Side-chain swaps in a nanobody against a DUF5339 protein

The target was a DUF5339 domain-containing protein from Morganellaceae, possibly just one domain of it, and the binder was a nanobody (VHH). All structures and outcomes here were computed, so each verdict reflects a predicted interface and no measured affinity.

Target sequence: MKRLLLAFCLTPVLAMAENAPLNISELANDYCEITGQTLSEAYSTNKTNSELTQATIAKLKSENVDLKQLETLESDLRQNLATAIDAIRSNKSNFANEADFQKSLNDSISACKLQTELLLNKS

Starting nanobody: QVQLAESGGGLVQPGGSLRLSCSASGGISDFPLMGWYRQAPGKQRELVASILGMVMTMTNYADSVKGRFTISRDNVEKRVYLEMNNLKPEDTAVYYCNAWRSGTHYWGQGTQVTVSS

Computed backbone of the complex, before any changes:
Amino acid sequence: MKRLLLAFCLTPVLAMAENAPLNISELANDYCEITGQTLSEAYSTNKTNSELTQATIAKLKSENVDLKQLETLESDLRQNLATAIDAIRSNKSNFANEADFQKSLNDSISACKLQTELLLNKS
Amino acid sequence: QVQLAESGGGLVQPGGSLRLSCSASGGISDFPLMGWYRQAPGKQRELVASILGMVMTMTNYADSVKGRFTISRDNVEKRVYLEMNNLKPEDTAVYYCNAWRSGTHYWGQGTQVTVSS
Repeated sequence: MKRLLLAFCLTPVLAMAENAPLNISELANDYCEITGQTLSEAYSTNKTNSELTQATIAKLKSENVDLKQLETLESDLRQNLATAIDAIRSNKSNFANEADFQKSLNDSISACKLQTELLLNKS
Repeated sequence: QVQLAESGGGLVQPGGSLRLSCSASGGISDFPLMGWYRQAPGKQRELVASILGMVMTMTNYADSVKGRFTISRDNVEKRVYLEMNNLKPEDTAVYYCNAWRSGTHYWGQGTQVTVSS
């Protein structure tokens, strides 16, 4: 007599687990939001340049932001962050208030996301 | 209205150098992203290099130009530059300055770069 065949539809789930089609957008968002938060804290807190920079690198690592995919050396990022933090603090008076700074920073974060996605999608 | 002006294109021999310059009609300080694209005849326009330049400086290069081209931003002269060294025939294209702000791209009219023996 024939045996009942039980069909399982689990293979689509395994295929979905192997493919993570949002890595590019997630990578850009994480990188630019994490580094953007550092610059926000440069404006709004008295944390040292070293504290902010070290916390940023640690956060990027904990969120699995791969700097090699961004074609960025960690040493170059540390230097760029340090320079940007100093520039914000030396130029705080160029912003009317924190809301004015935050608007400019949000535009810079959006620009960072665009540049990062262009880097990753080079076709 | 924002207007971008390119300069520095021309004819050079292979291995030669050129420097492109771009300015914006209100200065460049309001554009958190600026860059250079190129388009050869019959090809799609492609990114060559871009630079974040307001508060966070980061550069990006097409693989075909890395190590040969350098993008820079001079806030005093209010210009973005593309230094092009060791030029090759495949670099022949119209080069366009691009500025981005708040979801909008602004384009220059383009400058011709021709690399030919």

Residues are numbered sequentially along each chain, with no antibody numbering scheme. The starting design sat on a largely helical surface. In CDR1, Pro32 rested on the target's Asp107, Ser108 and Ala111, and Leu33 on Leu114 and Gln115. In CDR2, Ser50 and the backbone of Met58 hydrogen-bonded to target Gln115, while Leu52, Val55 and Met56 made nonpolar contacts. CDR3 laid Trp100 against the target helix and bonded to Asp107 through Ser102. The framework added salt bridges, Asp63 to target Lys122 and Lys66 to target Glu71.

Each mutant was made from the incumbent, the best design up to that point, and compared with it.

1. P32E left predicted affinity about the same. The CDR1 proline had lain against the target's Asp107, Ser108 and Ala111, but the nanobody now docked differently, with Glu32 on target Thr83. A carboxylate beside Asp107 may have been unwelcome, and the tie does not show that glutamate suited the original site. The starting design remained the incumbent.

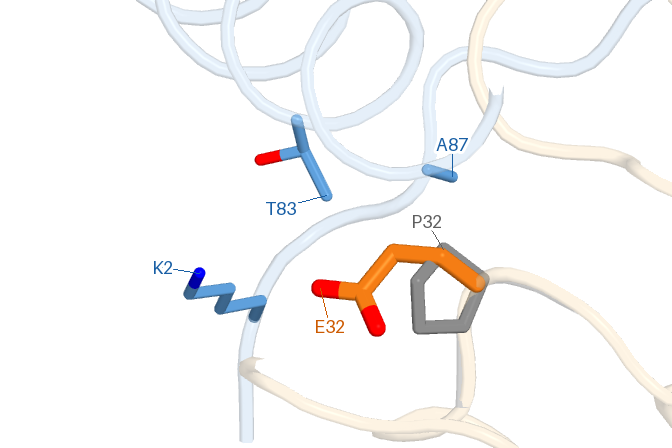
P32E near target Lys2, Thr83 and Ala87, with the old binder laid onto the new pose; in the close-ups the old side chain is gray, the new one orange and target residues blue. These views use one predicted model apiece and draw its polar contacts as dashes; the description keeps to bonds found in a majority of the models.

2. P32H came out behind in the prediction. His32 kept the contacts with target Asp107 and Ser108 and added a hydrogen bond to Ser108, but lost Ala111. The new bond apparently did not make up for the fit of proline, whose compact ring also restrains a loop. The swap was dropped.

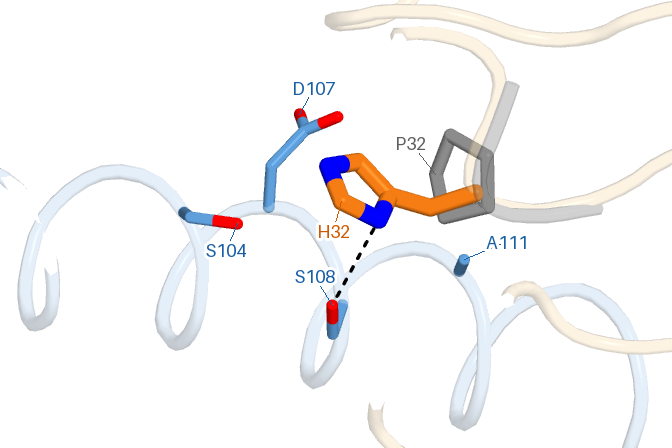
P32H beside target Ser104, Asp107, Ser108 and Ala111.

3. With M58H/H105A, the modelled interaction got much weaker, and no reliable pose emerged. Met58 in CDR2 had bonded to target Gln115 through its backbone, while His105 in CDR3 had only grazed Leu114. Histidine can make the same backbone bond, so its stiffer ring may have fitted poorly, but either swap could have been responsible. Neither was kept.

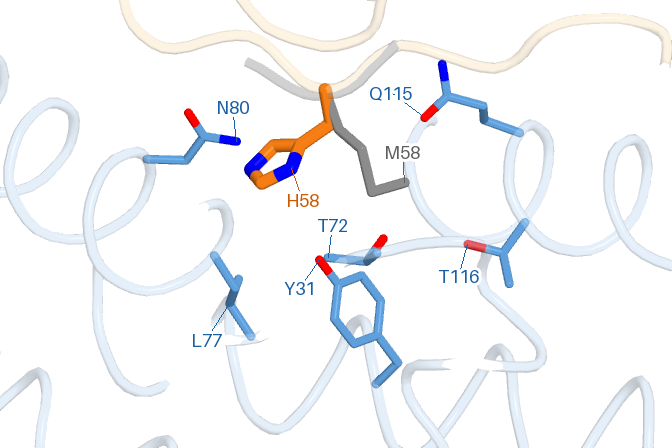
M58H laid onto the earlier pose, with target Tyr31, Thr72, Leu77, Asn80, Gln115 and Thr116.

4. V55Y/W100I fell far behind in the prediction and was discarded. Val55 in CDR2 had touched target Leu39, and Trp100 in CDR3 had covered Ser110, Ala111 and Leu114. One swap brought a large ring and a hydroxyl to a nonpolar contact, while the other removed a broad, flat face. The mutant had no dependable placement, and the two effects could not be separated.

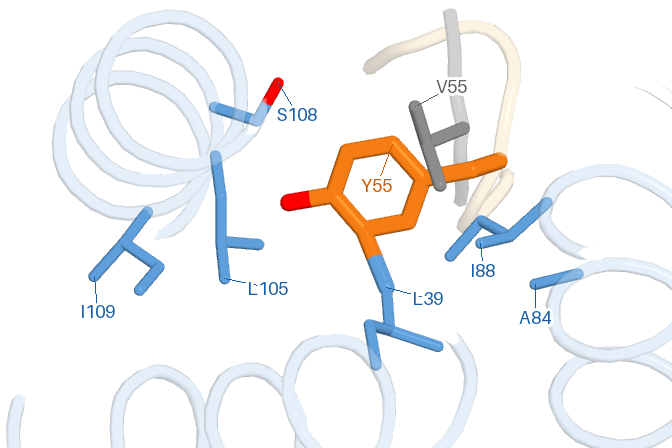
V55Y among target Leu39, Ala84, Ile88, Leu105, Ser108 and Ile109.

5. Predicted affinity was much lower for M58H/W100L, which also lacked a credible pose. It repeated the histidine at the CDR2 position bonded to target Gln115, and put a smaller, branched side chain where tryptophan had covered the helix. Both His58 mutants had now fared badly, each with a second swap that could explain the loss. The incumbent stayed.

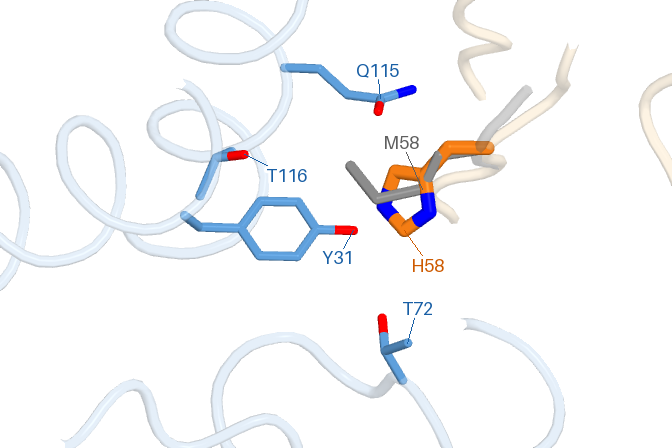
M58H laid onto the earlier pose, with target Tyr31, Thr72, Gln115 and Thr116.

6. S50R/T59N made the modelled interaction far weaker and was set aside. Both positions lay in CDR2 near target Gln115: Ser50 had hydrogen-bonded to it, while Thr59 had hardly reached it. A long arginine might not fit where a serine sat so close to the helix, though the docking was too uncertain to show this and Asn59 may have contributed.

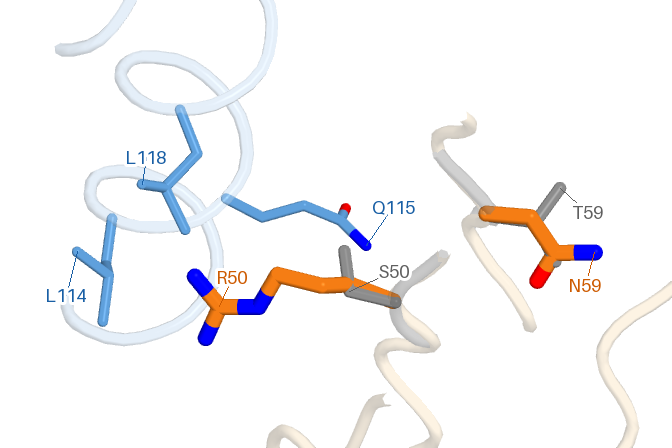
S50R/T59N laid onto the earlier pose, with target Leu114, Gln115 and Leu118.

7. W100L on its own came out far behind in the prediction, again without a trustworthy pose. This one swap was therefore enough to account for the result of mutant 5. Leucine is hydrophobic, but it probably could not span target Ser110, Ala111 and Leu114 as the indole had. Small residues such as serine and alanine leave a shallow patch on a helix, which a flat ring covers well. Trp100 stayed in the incumbent.

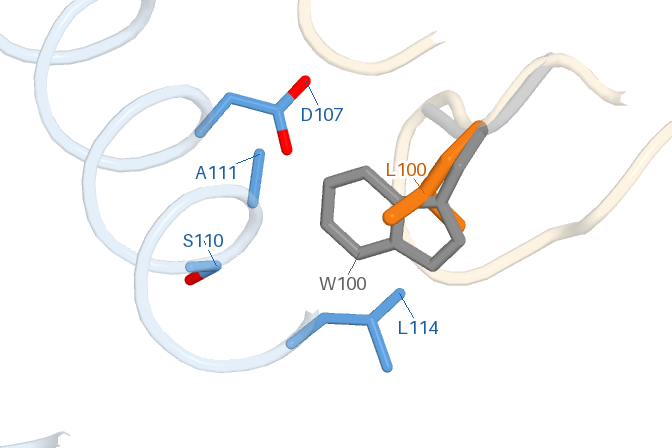
W100L laid onto the earlier pose, with target Asp107, Ser110, Ala111 and Leu114.

8. For S50R/H105Q, predicted affinity was far lower, and the nanobody found no convincing position. Arginine again displaced the serine that bonded to target Gln115, this time alongside a swap at the CDR3 position that skimmed Leu114. Two large losses with different marginal partners pointed to Arg50, although it was never tested alone. The mutant was dropped.

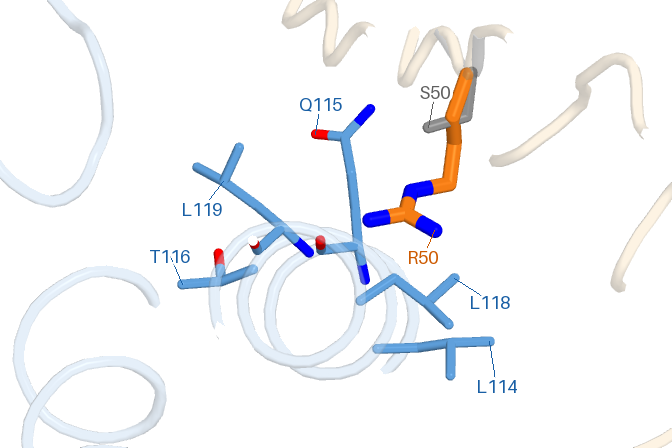
S50R laid onto the earlier pose, with target Leu114, Gln115, Thr116, Leu118 and Leu119.

9. I51Y/W100Y came out ahead in the prediction. Tyr100 kept the packing on target Ala111 and Leu114 and hydrogen-bonded to Ser110, which tryptophan had only rested against. Tyr51 in CDR2, like the isoleucine before it, merely brushed Gln115, and nanobody Ser102 lost its backbone bond to target Asp107. A ring with a polar tip plausibly suited this partly polar patch, but Tyr51 could have helped indirectly. Both swaps passed into the new incumbent.

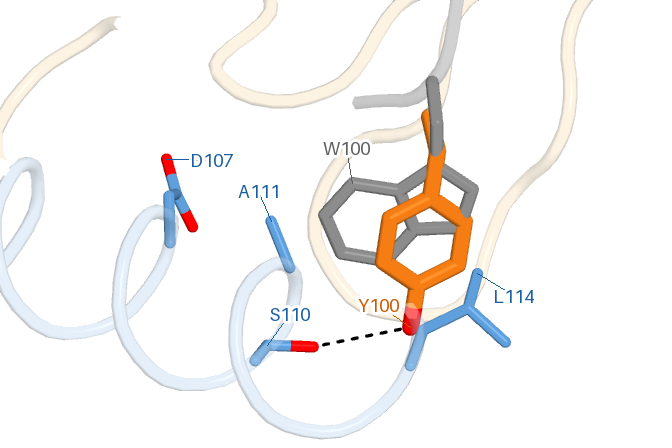
W100Y beside target Asp107, Ser110, Ala111 and Leu114.

10. The modelled interaction got weaker with T57L/T59F. These CDR2 threonines had made only glancing contact with target Asn80 and Gln115, respectively. The nanobody moved to another pose, where the backbone of Leu57 bonded to target Ser108 and that of Phe59 to Ser104. Such bonds need no particular side chain, so the contacts did not explain the result. Both threonines were retained.

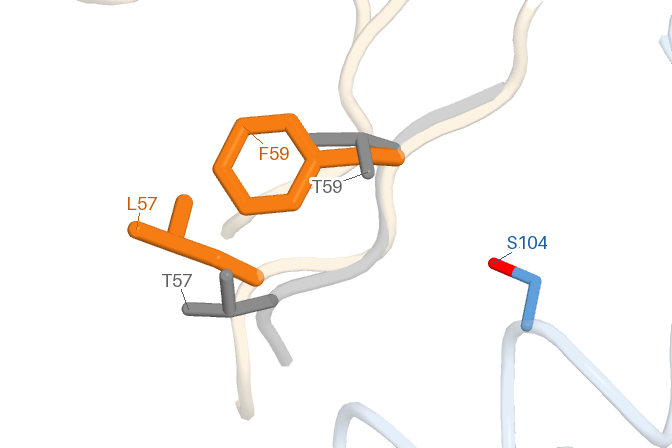
T57L/T59F near target Ser104, with the old binder laid onto the new pose.

11. L33M/Y100I had much lower predicted affinity and no reliable pose. Leu33 in CDR1 had packed against target Leu114 and Gln115, and methionine offered a more flexible substitute. Ile100 gave up both the ring and the hydroxyl that bonded to Ser110. That matched the earlier losses with aliphatic residues at position 100, though the share due to Met33 was unknown. The incumbent was unchanged.

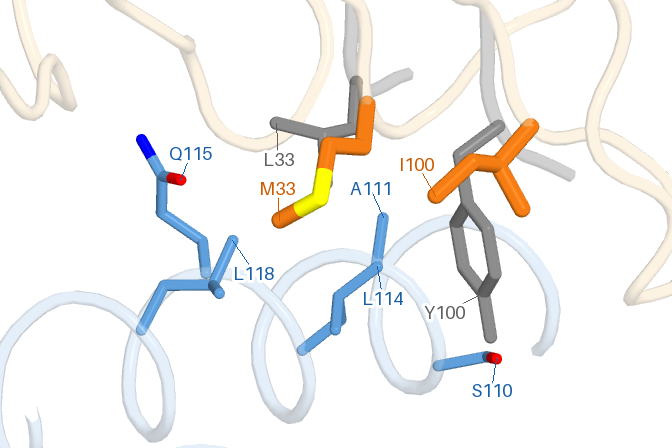
L33M/Y100I laid onto the earlier pose, with target Ser110, Ala111, Leu114, Gln115 and Leu118.

12. P32F/V55Y finished far behind in the prediction and was not kept. In the incumbent, Pro32 lay on target Asp107, Ser108 and Ala111, and Val55 on Leu39, Ile88 and Ser108. The mutant could not be placed with confidence. Phenylalanine may have crowded the proline's site, or the tyrosine hydroxyl may have lacked a partner in mostly nonpolar surroundings.

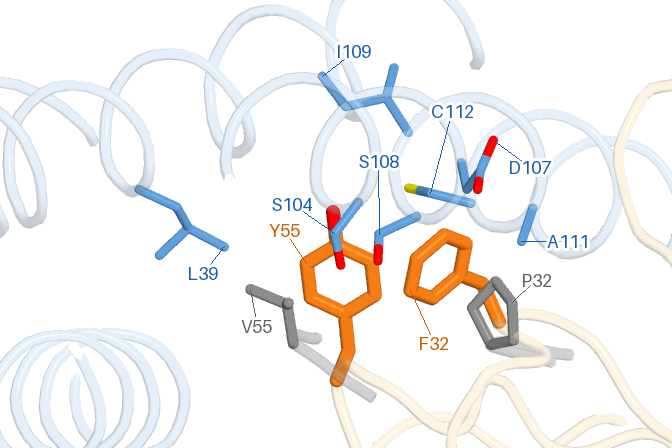
P32F/V55Y laid onto the earlier pose, with target Leu39, Ser104, Asp107, Ser108, Ile109, Ala111 and Cys112.

13. M54I/M58R made the modelled interaction much stronger and became the incumbent. Arg58 kept the backbone bond to target Gln115 and added hydrogen bonds to Gln115, Thr116 and the backbone of Cys112. Its long side chain ends in hydrogen-bond donors, which methionine lacks. Ile54 made no lasting contact, where Met54 had grazed Ser108. The rest of CDR2 also changed partners: Val55 left target Leu39 for Ala84, Met56 left Cys112 for Leu81, and the Thr57 backbone bonded to Asn80. Arginine was the likelier cause of the gain, but Ile54 may have helped reshape the loop.

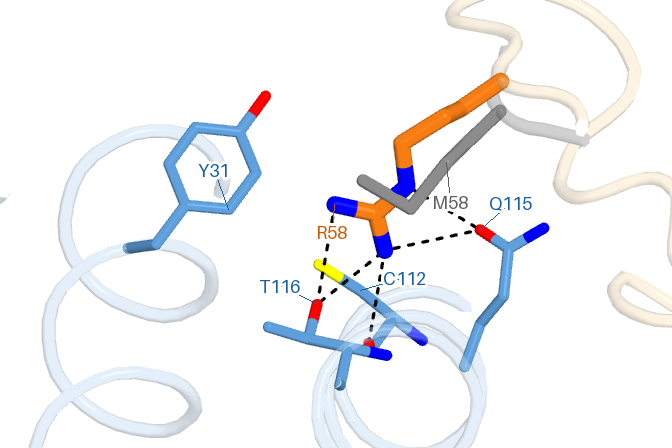
M58R beside target Tyr31, Cys112, Gln115 and Thr116.

14. With L52Q/R58M, predicted affinity was far lower. Met58 held target Gln115 through its backbone and by packing, but arginine's additional bonds disappeared, as did the recently gained contacts of Val55, Met56 and Thr57. Gln52 in CDR2 still lay on target Ala111 and Cys112, left Gln115, and bonded to the backbone of Ser108 and Cys112. The loss supported a role for Arg58, although burying a polar amide in place of leucine may also have been costly. Both swaps were discarded.

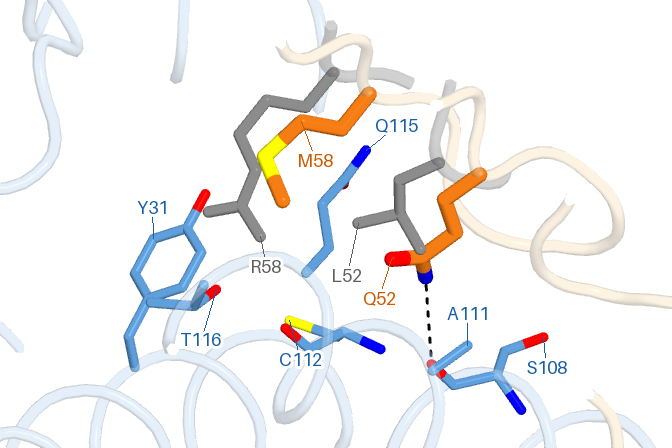
L52Q/R58M with target Tyr31, Ser108, Ala111, Cys112, Gln115 and Thr116.

15. S50D/H105G came out about level in the prediction. Asp50 preserved the hydrogen bond to target Gln115 and packed against it, while Gly105 gave up a faint contact with Leu114. Val55 traded target Ala84 for Phe101, Ser104 and Leu105, while Met56 lost Leu81 and framework Leu47 lost Leu118. Gains and losses may have cancelled. A short polar residue seemed acceptable at position 50, and His105 looked dispensable here, but the incumbent stayed.

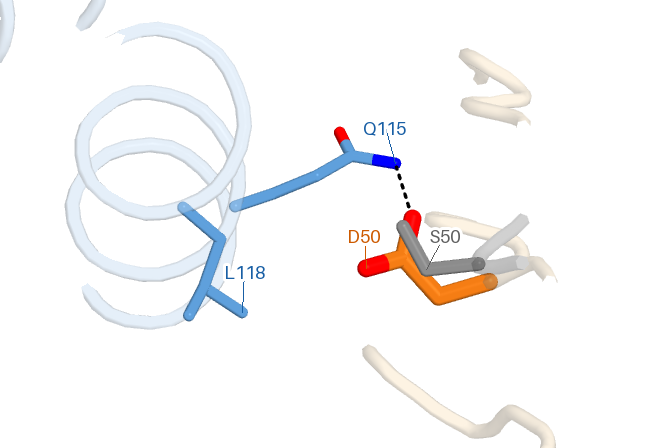
S50D beside target Gln115 and Leu118.

16. V55F raised predicted affinity and was kept. Valine had touched target Ala84, whereas Phe55 reached into a largely hydrophobic pocket lined by Leu39, Ile88, Phe95, Phe101, Ser104, Leu105 and Ser108. Nanobody Leu52 lost its contact with target Gln115. As the only swap, Phe55 earned the credit, probably by filling space that valine could not. The Tyr55 mutants may have suffered from the hydroxyl, but they also carried other swaps and lacked Ile54 and Arg58.

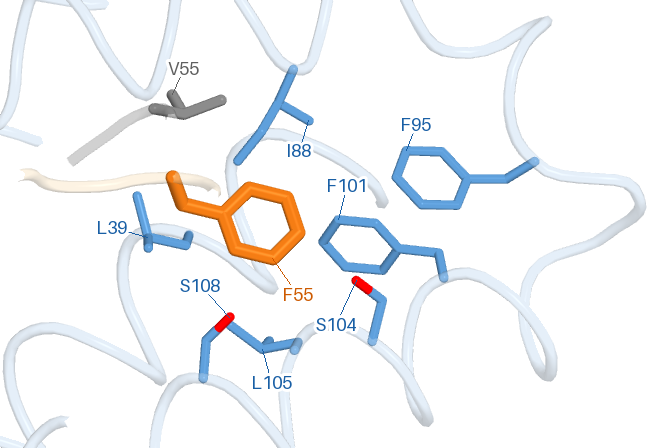
V55F among target Leu39, Ile88, Phe95, Phe101, Ser104, Leu105 and Ser108.

The best design overall was mutant 16, carrying I51Y/M54I/V55F/M58R/W100Y. It came out far ahead of the start in the prediction, with a confidently modelled interface.

Final nanobody: QVQLAESGGGLVQPGGSLRLSCSASGGISDFPLMGWYRQAPGKQRELVASYLGIFMTRTNYADSVKGRFTISRDNVEKRVYLEMNNLKPEDTAVYYCNAYRSGTHYWGQGTQVTVSS

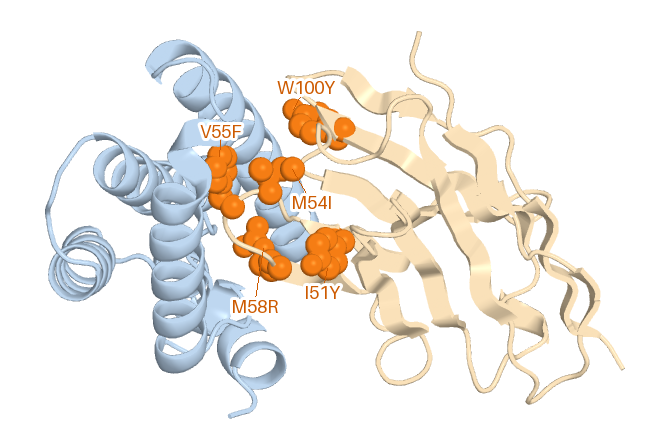
The final complex, with the target pale blue, the nanobody pale orange and the side chains that differ from the start as orange spheres.

For this target, the predictions favored a binder anchored at positions 55, 58 and 100. They favored phenylalanine at 55 to fill the target's hydrophobic pocket, arginine at 58 to bond with Cys112, Gln115 and Thr116, and an aromatic ring at 100 over Ser110, Ala111 and Leu114, with tyrosine in the best design. Around these, they supported a compact proline at 32 and a short polar residue at 50 facing Gln115. Leu33, Leu52 and Met56 supplied nonpolar packing, and the framework contacted target Glu71, Leu118, Leu119 and Lys122.

The clearest things to avoid, by these predictions, were leucine at 100 and histidine at 32, each tested alone. Isoleucine at 100, arginine at 50, histidine at 58, tyrosine at 55, phenylalanine at 32 and glutamine at 52 appeared only in paired swaps that lost, so they were suspect without being individually shown to hurt.